The target was small ribosomal subunit protein bS6 from Planctomycetota.

Target sequence (residues unprefixed): MAATVYEGMFILDSNHYARNPSGVSGKIEKMIQDRGGEILASRLWVEQKLAYPIEDHKKGTYWLTYFRMTGEQLKPLNRDCQLNEDVLRQLILKVDQRLVDTLVSHALGESTSTEEPAAEEGAEAAPAAVATEG

Starting antibody Fv (heavy chain H:, light chain L:, each numbered sequentially): VH: QVQLVQSGAEVKKPGASVKVSCKASGYNFADYLIHWVRQAPGQGLEWMGYIHAGFVLIKYNEKFRGKATMTSDTSASTAYMELSSLRSDDTAVYYCARPLSFWEPAKYWGQGTTVTVSS VL: DIVMTQSPSTLSASVGDRVTITCKASQDISDDLAWYQQKPGKAPKLLISDASSLQSGVPSRFSGSGSGTEFTLTISSLQPDDFATYFCQQDYGLPPTFGQGTKLEIK

Predicted complex (target, then binder):
């Protein structure tokens, strides 16, 4: 399997993050690197109220990564994330591989590219009122 | 056991709208994205977009932006797709589908909802 | 959009035959190709991901190969259950796109 670039989005426990930001984010990066992944970008995306509570949490710290990894390691990585108490939810998406340089550059803040990261440009939030009627 | 059950067939006149539902069971609905795919009679498959309830994310195929509206109701474990201003060329079977894992192709499919638009 | 072109459009074959279906991409898509089987009135069934990775529960007579722009699906010994329409799909770029399909018919 060829190595591919993925977008990893993580909803982190905001209390755990506030107590040890670099420790929590460092564990995310380490989980990826321990599976042979190459971190291309890793940053705080946003802190906001969740669309609905996750395990009684009403706020989350959203962490954004771009990493290169072989597909065979994604299932084990996803399991590692599920077992990490700092991670409330994870979403790993294959991005448009033609846009990788632009997405990574934008995440690093290095370029004023006209294209946005996949998390911001390629995906639209569901309308909160409709998606979260509960 | 992962299951996606879609609403029944619809017959509509041009100009009307239709809302197709996709009820998920056997997994945590908020943890996975749902794809919408259409198939016109005797034709191939077209990806329309996806919705992820847990991350509140929607991605549209630009071909269907403005035609299709994707929403979800996490408390009902149901994804919806509404088609507006129906035309005869919107006649198709519409599928919802879920990948096995987020980075893989769609594995679990609904049974399909036939939407027929006739004057 | 990345265009996926399948050949042939229709294939007639007998039980026991070895059949090959080709899918061609309009640009290099690495190994980011899936194969689906679809029977009339049914949803597509995923057979192969990443060009060659056989899905759980899919018979070993199915195999996939290729990378870059040209891919093949092979059925080594055709069975009655294999008469269906087959689609390839790329997930290298957005939107993911499908080939037009290959209908495999009994001779």
């Amino acid at each position: 399997m060829a190595a591919t670039v993925y977008e990893g989005m993580f909803i982190l426990d905001s209390n755990h993050y506030a107590r040890n930001p670099s420790g929590v984010s460092g564990k995310i990066e380490k989980m990826i690197q321990d599976r042979g992944g190459e971190i291309l970008a890793s940053r705080l995306w946003v802190e906001q109220k969740l669309a609905y509570p996750i395990e009684d949490h009403k706020k989350g710290t959203y962490w954004l990564t771009y990493f290169r990894m072989t597909g065979e390691q994604l299932k084990p990585l996803n399991r590692d994330c599920q077992l990490n108490e700092d991670v409330l939810r994870q979403l790993i998406l294959k991005v448009d591989q033609r846009l990788v340089d632009t997405l990574v550059s934008h995440a690093l803040g290095e370029s004023t590219s006209t294209e946005e990261p996949a998390a911001e440009e390629g995906a639209e939030a569901a309308p909160a009122a409709v998606a979260t009627e509960g | 056991q992962v299951q996606l059950v879609q609403s029944g067939a619809e017959v509509k006149k041009p100009g009307a709208s239709v809302k197709v539902s996709c009820k998920a069971s056997g997994y945590n609905f908020a943890d996975y994205l749902i794809h919408w795919v259409r198939q016109a009679p005797g034709q191939g498959l077209e990806w329309m977009g996806y919705i992820h309830a847990g991350f509140v994310l929607i991605k549209y195929n630009e071909k269907f932006r403005g035609k299709a509206t994707m929403t979800s109701d996490t408390s009902a474990s149901t994804a919806y797709m509404e088609l507006s201003s129906l035309r005869s060329d919107d006649t198709a079977v519409y599928y919802c589908a879920r990948p096995l894992s987020f980075w893989e192709p769609a594995k679990y499919w609904g049974q399909g909802t036939t939407v027929t638009v006739s004057s | 959009d990345i265009v996926m072109t399948q050949s042939p459009s229709t294939l007639s074959a007998s039980v026991g035959d070895r059949v090959t279906i080709t899918c061609k991409a309009s640009q290099d898509i690495s190994d980011d190709l899936a194969w689906y089987q679809q029977k009339p009135g049914k949803a597509p069934k995923l057979l192969i991901s990443d060009a060659s990775s056989l899905q759980s529960g899919v018979p070993s007579r199915f195999s996939g190969s290729g990378s870059g722009t040209e891919f093949t699906l092979t059925i080594s010994s055709l069975q009655p259950d294999d008469f269906a329409t087959y689609f390839c799909q790329q997930d290298y770029g957005l939107p993911p796109t499908f080939g037009q399909g290959t209908k495999l018919e009994i001779k």

Nothing here was measured; every structure and outcome was predicted.

## Round 1: H:S101N

The edit was S to N at position H:101, in CDR-H3, where serine grazed target K75. Next to the parent sequence, the variant was predicted to bind better, and it was carried forward. Asparagine made no lasting contact with the target, so the contacts did not explain the gain.

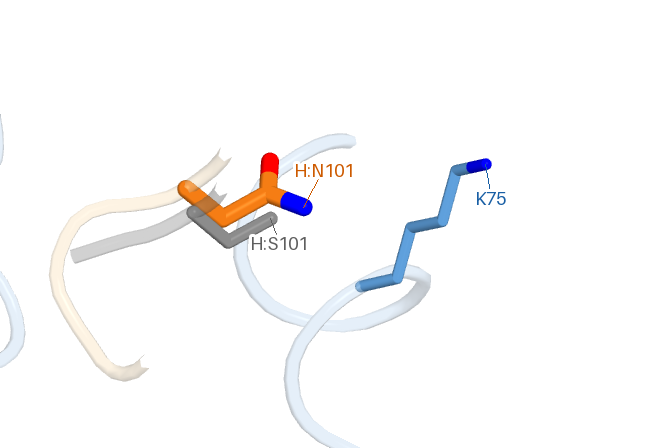
H:S101N near K75, with the old side chain gray, the new one orange and target residues blue. The close-ups each come from a single predicted structure, whose polar contacts are dashed; the description keeps to bonds found in a majority of the models.

## Round 2: H:H52Y and L:Y92N

The edits were H to Y at position H:52 and Y to N at position L:92. Histidine had rested against L91, while L:Y92 had packed against Q97 and hydrogen-bonded to it, backbone to backbone. In predicted binding, the pair was a step backward from the parent sequence and was dropped.

H:Y52 kept L91 and bonded to the Q90 backbone, but L:N92 only brushed V95, D96 and Q97. The binder shifted, gaining CDR-H2 contacts and losing some with Y6, I92 and R98. A looser hold around Q97 may have contributed, though neither edit was isolated.

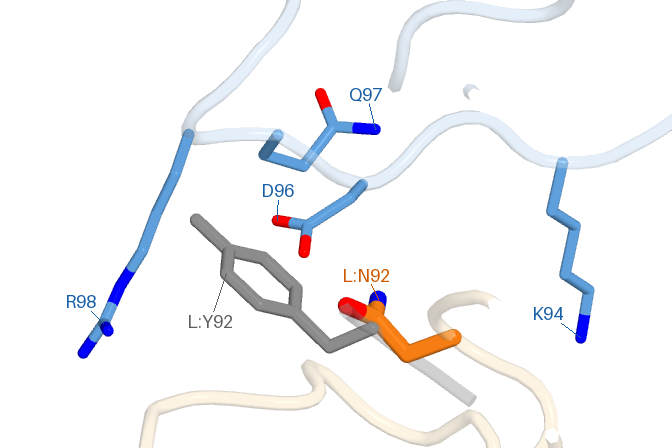
L:Y92N with K94, D96, Q97 and R98.

## Round 3: H:V56A

The edit was V to A at position H:56, in CDR-H2, where valine lightly touched A51, A126 and V130. Applied to this binder, it was predicted to be neutral, and the parent sequence stayed. Alanine lay against A126 and formed a backbone hydrogen bond with it, perhaps offsetting the lost bulk.

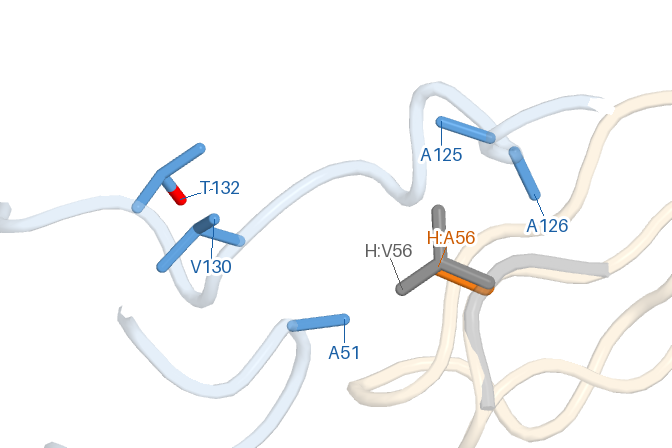
H:V56A with A51, A126 and V130.

## Round 4: H:F55Y and H:F102D

This round combined F to Y at position H:55 with F to D at position H:102. The first ring had contacted M9, I11, R89, Q90 and L91, the second Q90, L91 and I92. With these edits, the modelled interaction was severely undermined, and both were discarded.

The variant could not be placed reliably on the target. Burying a hydroxyl or a charge against these largely hydrophobic strands could be costly, so either edit might have been responsible.

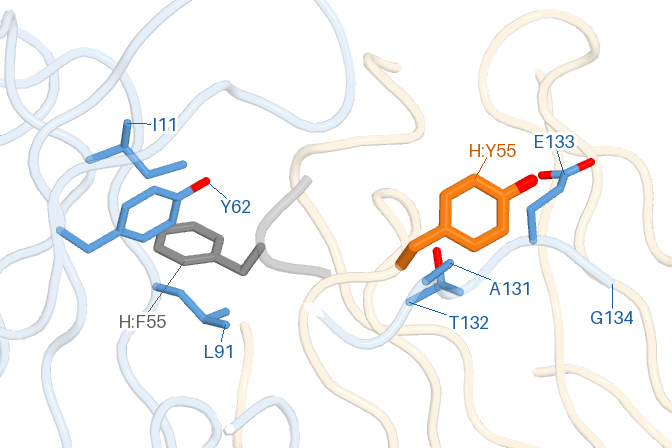
H:F55Y laid onto the parent's pose, with I11, Y62 and L91.

## Round 5: H:F102H and L:L94S

The edits were F to H at position H:102 and L to S at position L:94. Phenylalanine had covered Q90, L91 and I92, and the leucine backbone had hydrogen-bonded to D96 and R98. Introduced together, they gave a greatly improved predicted affinity and entered the parent sequence.

H:H102 packed against L91 and L93, L:S94 kept the backbone bonds, and L:Y92 gained contact with R98. An uncharged polar residue may have suited H:102, or the smaller serine may have made room near R98.

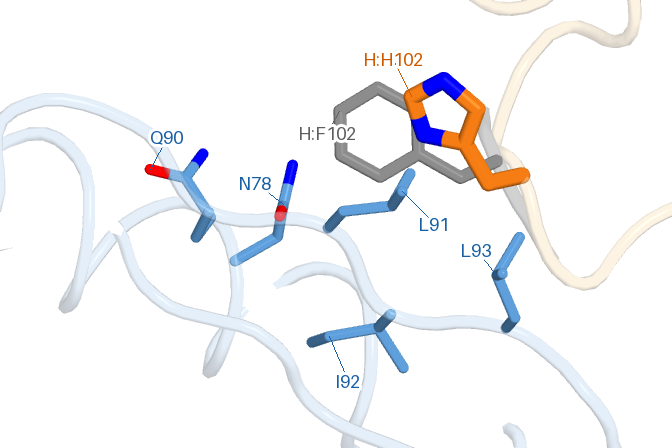
H:F102H with Q90, L91, I92 and L93.

## Round 6: H:H102V

The edit was H to V at position H:102, where histidine lay against L91 and L93. The model expected binding to fall, so histidine stayed. Valine reached only L91, although L:D91 gained packing against K94. Its branched, nonpolar side chain probably suited this spot less well than a polar one.

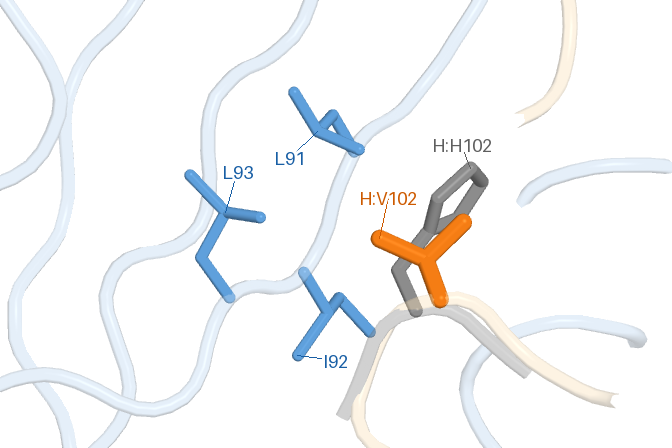
H:H102V with L91, I92 and L93.

## Round 7: H:V56A and H:H102N

This round paired V to A at position H:56 with H to N at position H:102. In this parent, valine touched A126 and V130, and histidine touched L91 and L93. Next to the parent sequence, the variant was predicted to bind better, and it became the new parent.

H:A56 and H:I58 formed backbone hydrogen bonds with A126 and E124, respectively. H:N102 touched only L91, while H:L33 picked up L93. Closer pairing with the target's C-terminal tail may have helped, but alanine alone had been neutral earlier, suggesting a role for asparagine or the combination.

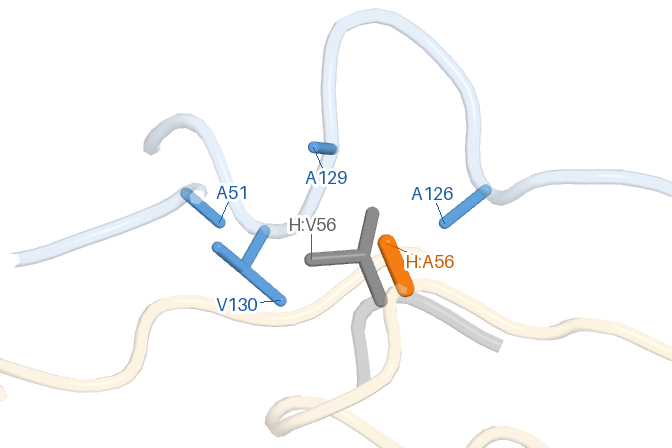
H:V56A with A51, A126, A129 and V130.

## Round 8: H:A53I and L:Y92W

The edits were A to I at position H:53, which had grazed target Y52, and Y to W at position L:92, which had contacted Q97 and R98. In predicted binding, the pair was neither a gain nor a loss and was not kept.

Isoleucine found no stable partner. Tryptophan preserved the packing and the backbone bond to Q97, suggesting that either aromatic ring could serve. K94 lost its packing with L:D32 and its salt bridge to L:D91.

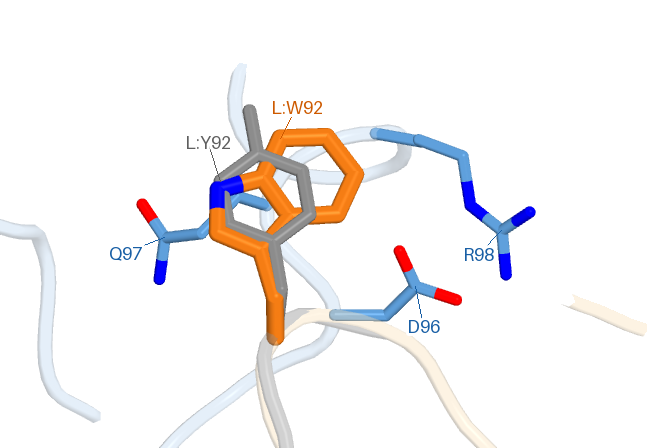
L:Y92W with D96, Q97 and R98.

## Round 9: H:K59V and L:D91G

The edits were K to V at position H:59 and D to G at position L:91. Lysine had bonded to the E121 backbone and touched A123, while aspartate had formed a salt bridge with K94. Applied together, they were predicted to be neutral, leaving the parent sequence unchanged.

Those contacts largely vanished, as did the backbone bonds to E124 and A126, while L:Q27 gained a hydrogen bond to R98. The lost polar contacts may have been worth little because water competes for such groups.

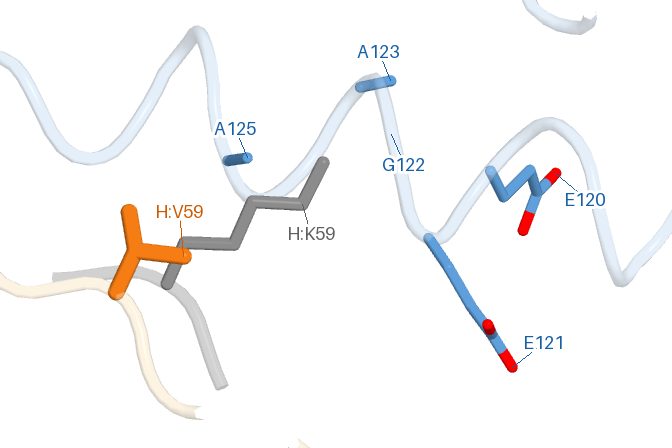
H:K59V with E121, G122 and A123.

## Round 10: H:A53V and H:W103Q

This round combined A to V at position H:53 with W to Q at position H:103. Alanine had brushed target Y52, and tryptophan had sat among Y6, L74, K75, N78 and I92. Owing to these edits, the computed interaction was undermined, and neither was retained.

Valine packed against Y52. Glutamine touched Y6, L74 and L93 but lost K75, N78 and I92, and the H:A56 bond to A126 disappeared. Removing the large ring between helix and strands was the likelier cause, though it was not tested alone.

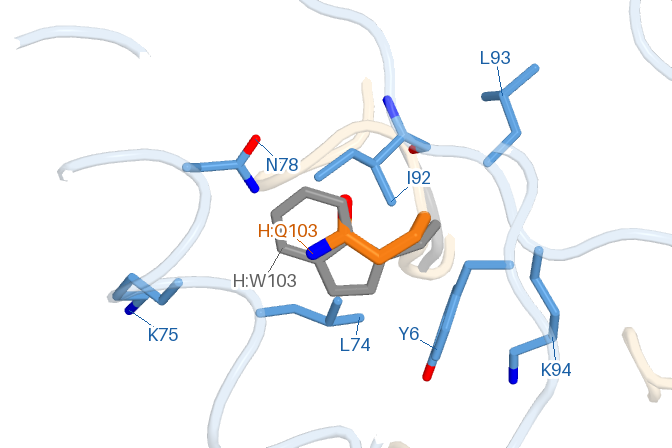
H:W103Q with Y6, L74, K75, N78 and I92.

## Round 11: H:K59P

The edit was K to P at position H:59, where lysine contacted E121 and A123. Introduced into the binder, it conserved the predicted affinity and was not adopted. Proline made no persistent contact, and other contacts with F10, L93 and A126 lapsed. New ones, from H:G54 to R89 and H:W103 to L93, may have compensated.

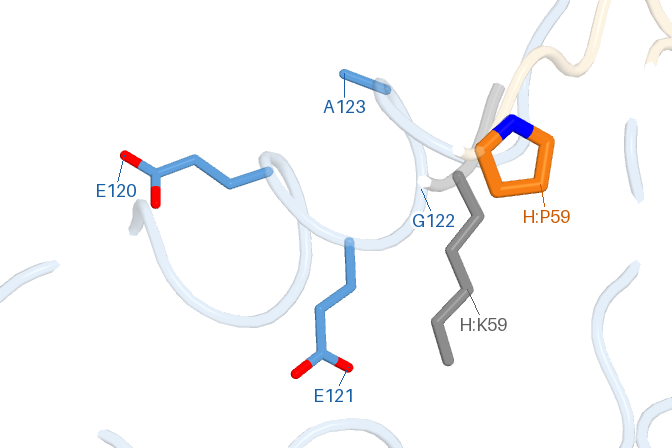
H:K59P with E120, E121, G122 and A123.

## Round 12: H:A53S and H:I58L

The edits were A to S at position H:53, beside target Y52, and I to L at position H:58, which had bonded to E124 and touched A126 and P127. The model expected binding to hold, and the parent sequence remained. Serine only skimmed A51 and Y52. Leucine kept isoleucine's contacts and added A125, consistent with a conservative exchange.

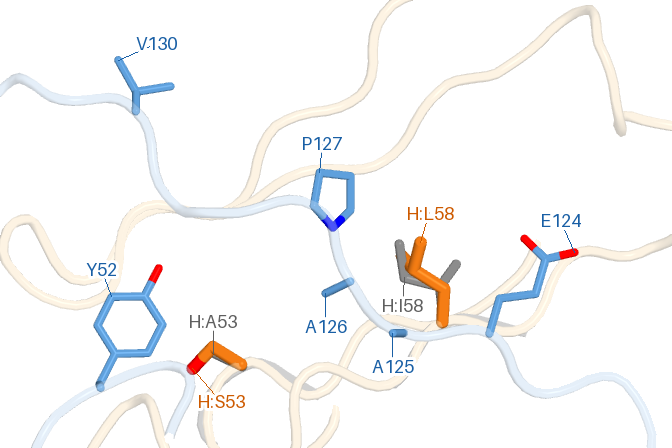
H:I58L and H:A53S with target Y52, E124, A126 and P127.

## Round 13: H:L33I and H:I58V

The edits were L to I at position H:33, which had touched L93, and I to V at position H:58, which had held E124, A126 and P127. Next to the parent sequence, the variant was predicted to bind about equally well and was set aside. H:I33 kept L93, while H:V58 merely grazed P127, suggesting that these tail contacts contributed little.

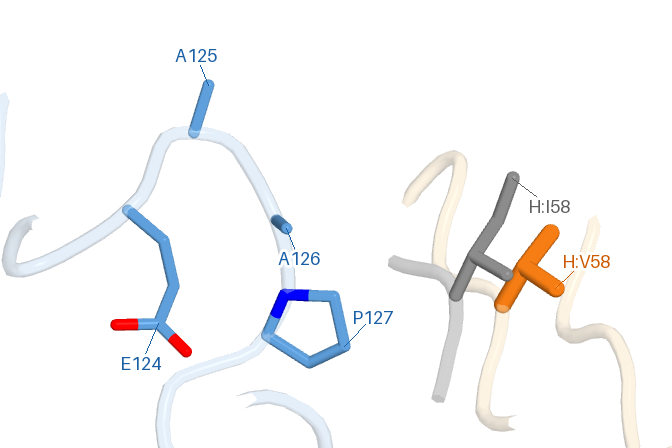
H:I58V with E124, A125, A126 and P127.

## Round 14: H:A53S and H:A56E

The edits were A to S at position H:53, which had grazed target Y52, and A to E at position H:56, whose backbone had bonded to A126. In predicted binding, they brought neither gain nor loss and were not kept.

Serine had no steady partner, and glutamate lay against A51 instead of A126. H:K59 lost its bond to E121, while H:G54 gained one to R89. This edge of the interface seemed able to trade contacts cheaply.

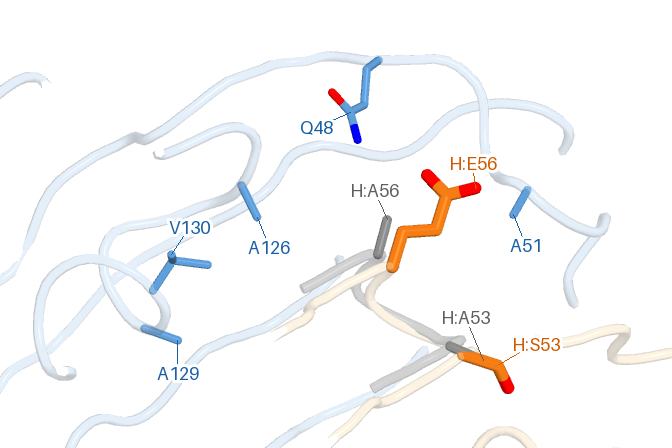
H:A56E and H:A53S with Q48, A51, A126 and V130.

## What the predictions favored

The best design came from round 7 and was predicted to bind far better than the start. It carried H:V56A, H:S101N, H:F102N and L:L94S.

Final sequence: VH: QVQLVQSGAEVKKPGASVKVSCKASGYNFADYLIHWVRQAPGQGLEWMGYIHAGFALIKYNEKFRGKATMTSDTSASTAYMELSSLRSDDTAVYYCARPLNNWEPAKYWGQGTTVTVSS VL: DIVMTQSPSTLSASVGDRVTITCKASQDISDDLAWYQQKPGKAPKLLISDASSLQSGVPSRFSGSGSGTEFTLTISSLQPDDFATYFCQQDYGSPPTFGQGTKLEIK

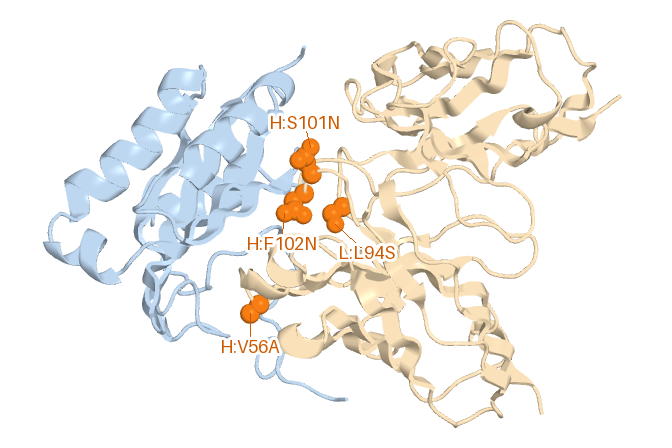
The final complex, with the target pale blue, the binder pale orange and side chains that differ from the start as orange spheres.

The predictions favored large aromatic residues at the core, with H:F55 on the strands around M9, I11 and L91, and H:W103 between helix and strands. Beside them, they favored asparagine at H:101 and an uncharged polar residue, histidine or asparagine, at H:102. The target loop from D96 to R98 was best met by an aromatic L:92 and the backbone of L:94, where serine arrived in a favorable pair.

H:53, H:56, H:58, H:59 and L:91 tolerated substitution, even when hydrogen bonds or a salt bridge were lost. The predictions argued against valine at H:102, and against paired edits that replaced the aromatics at H:55, H:103 or L:92 with more polar residues.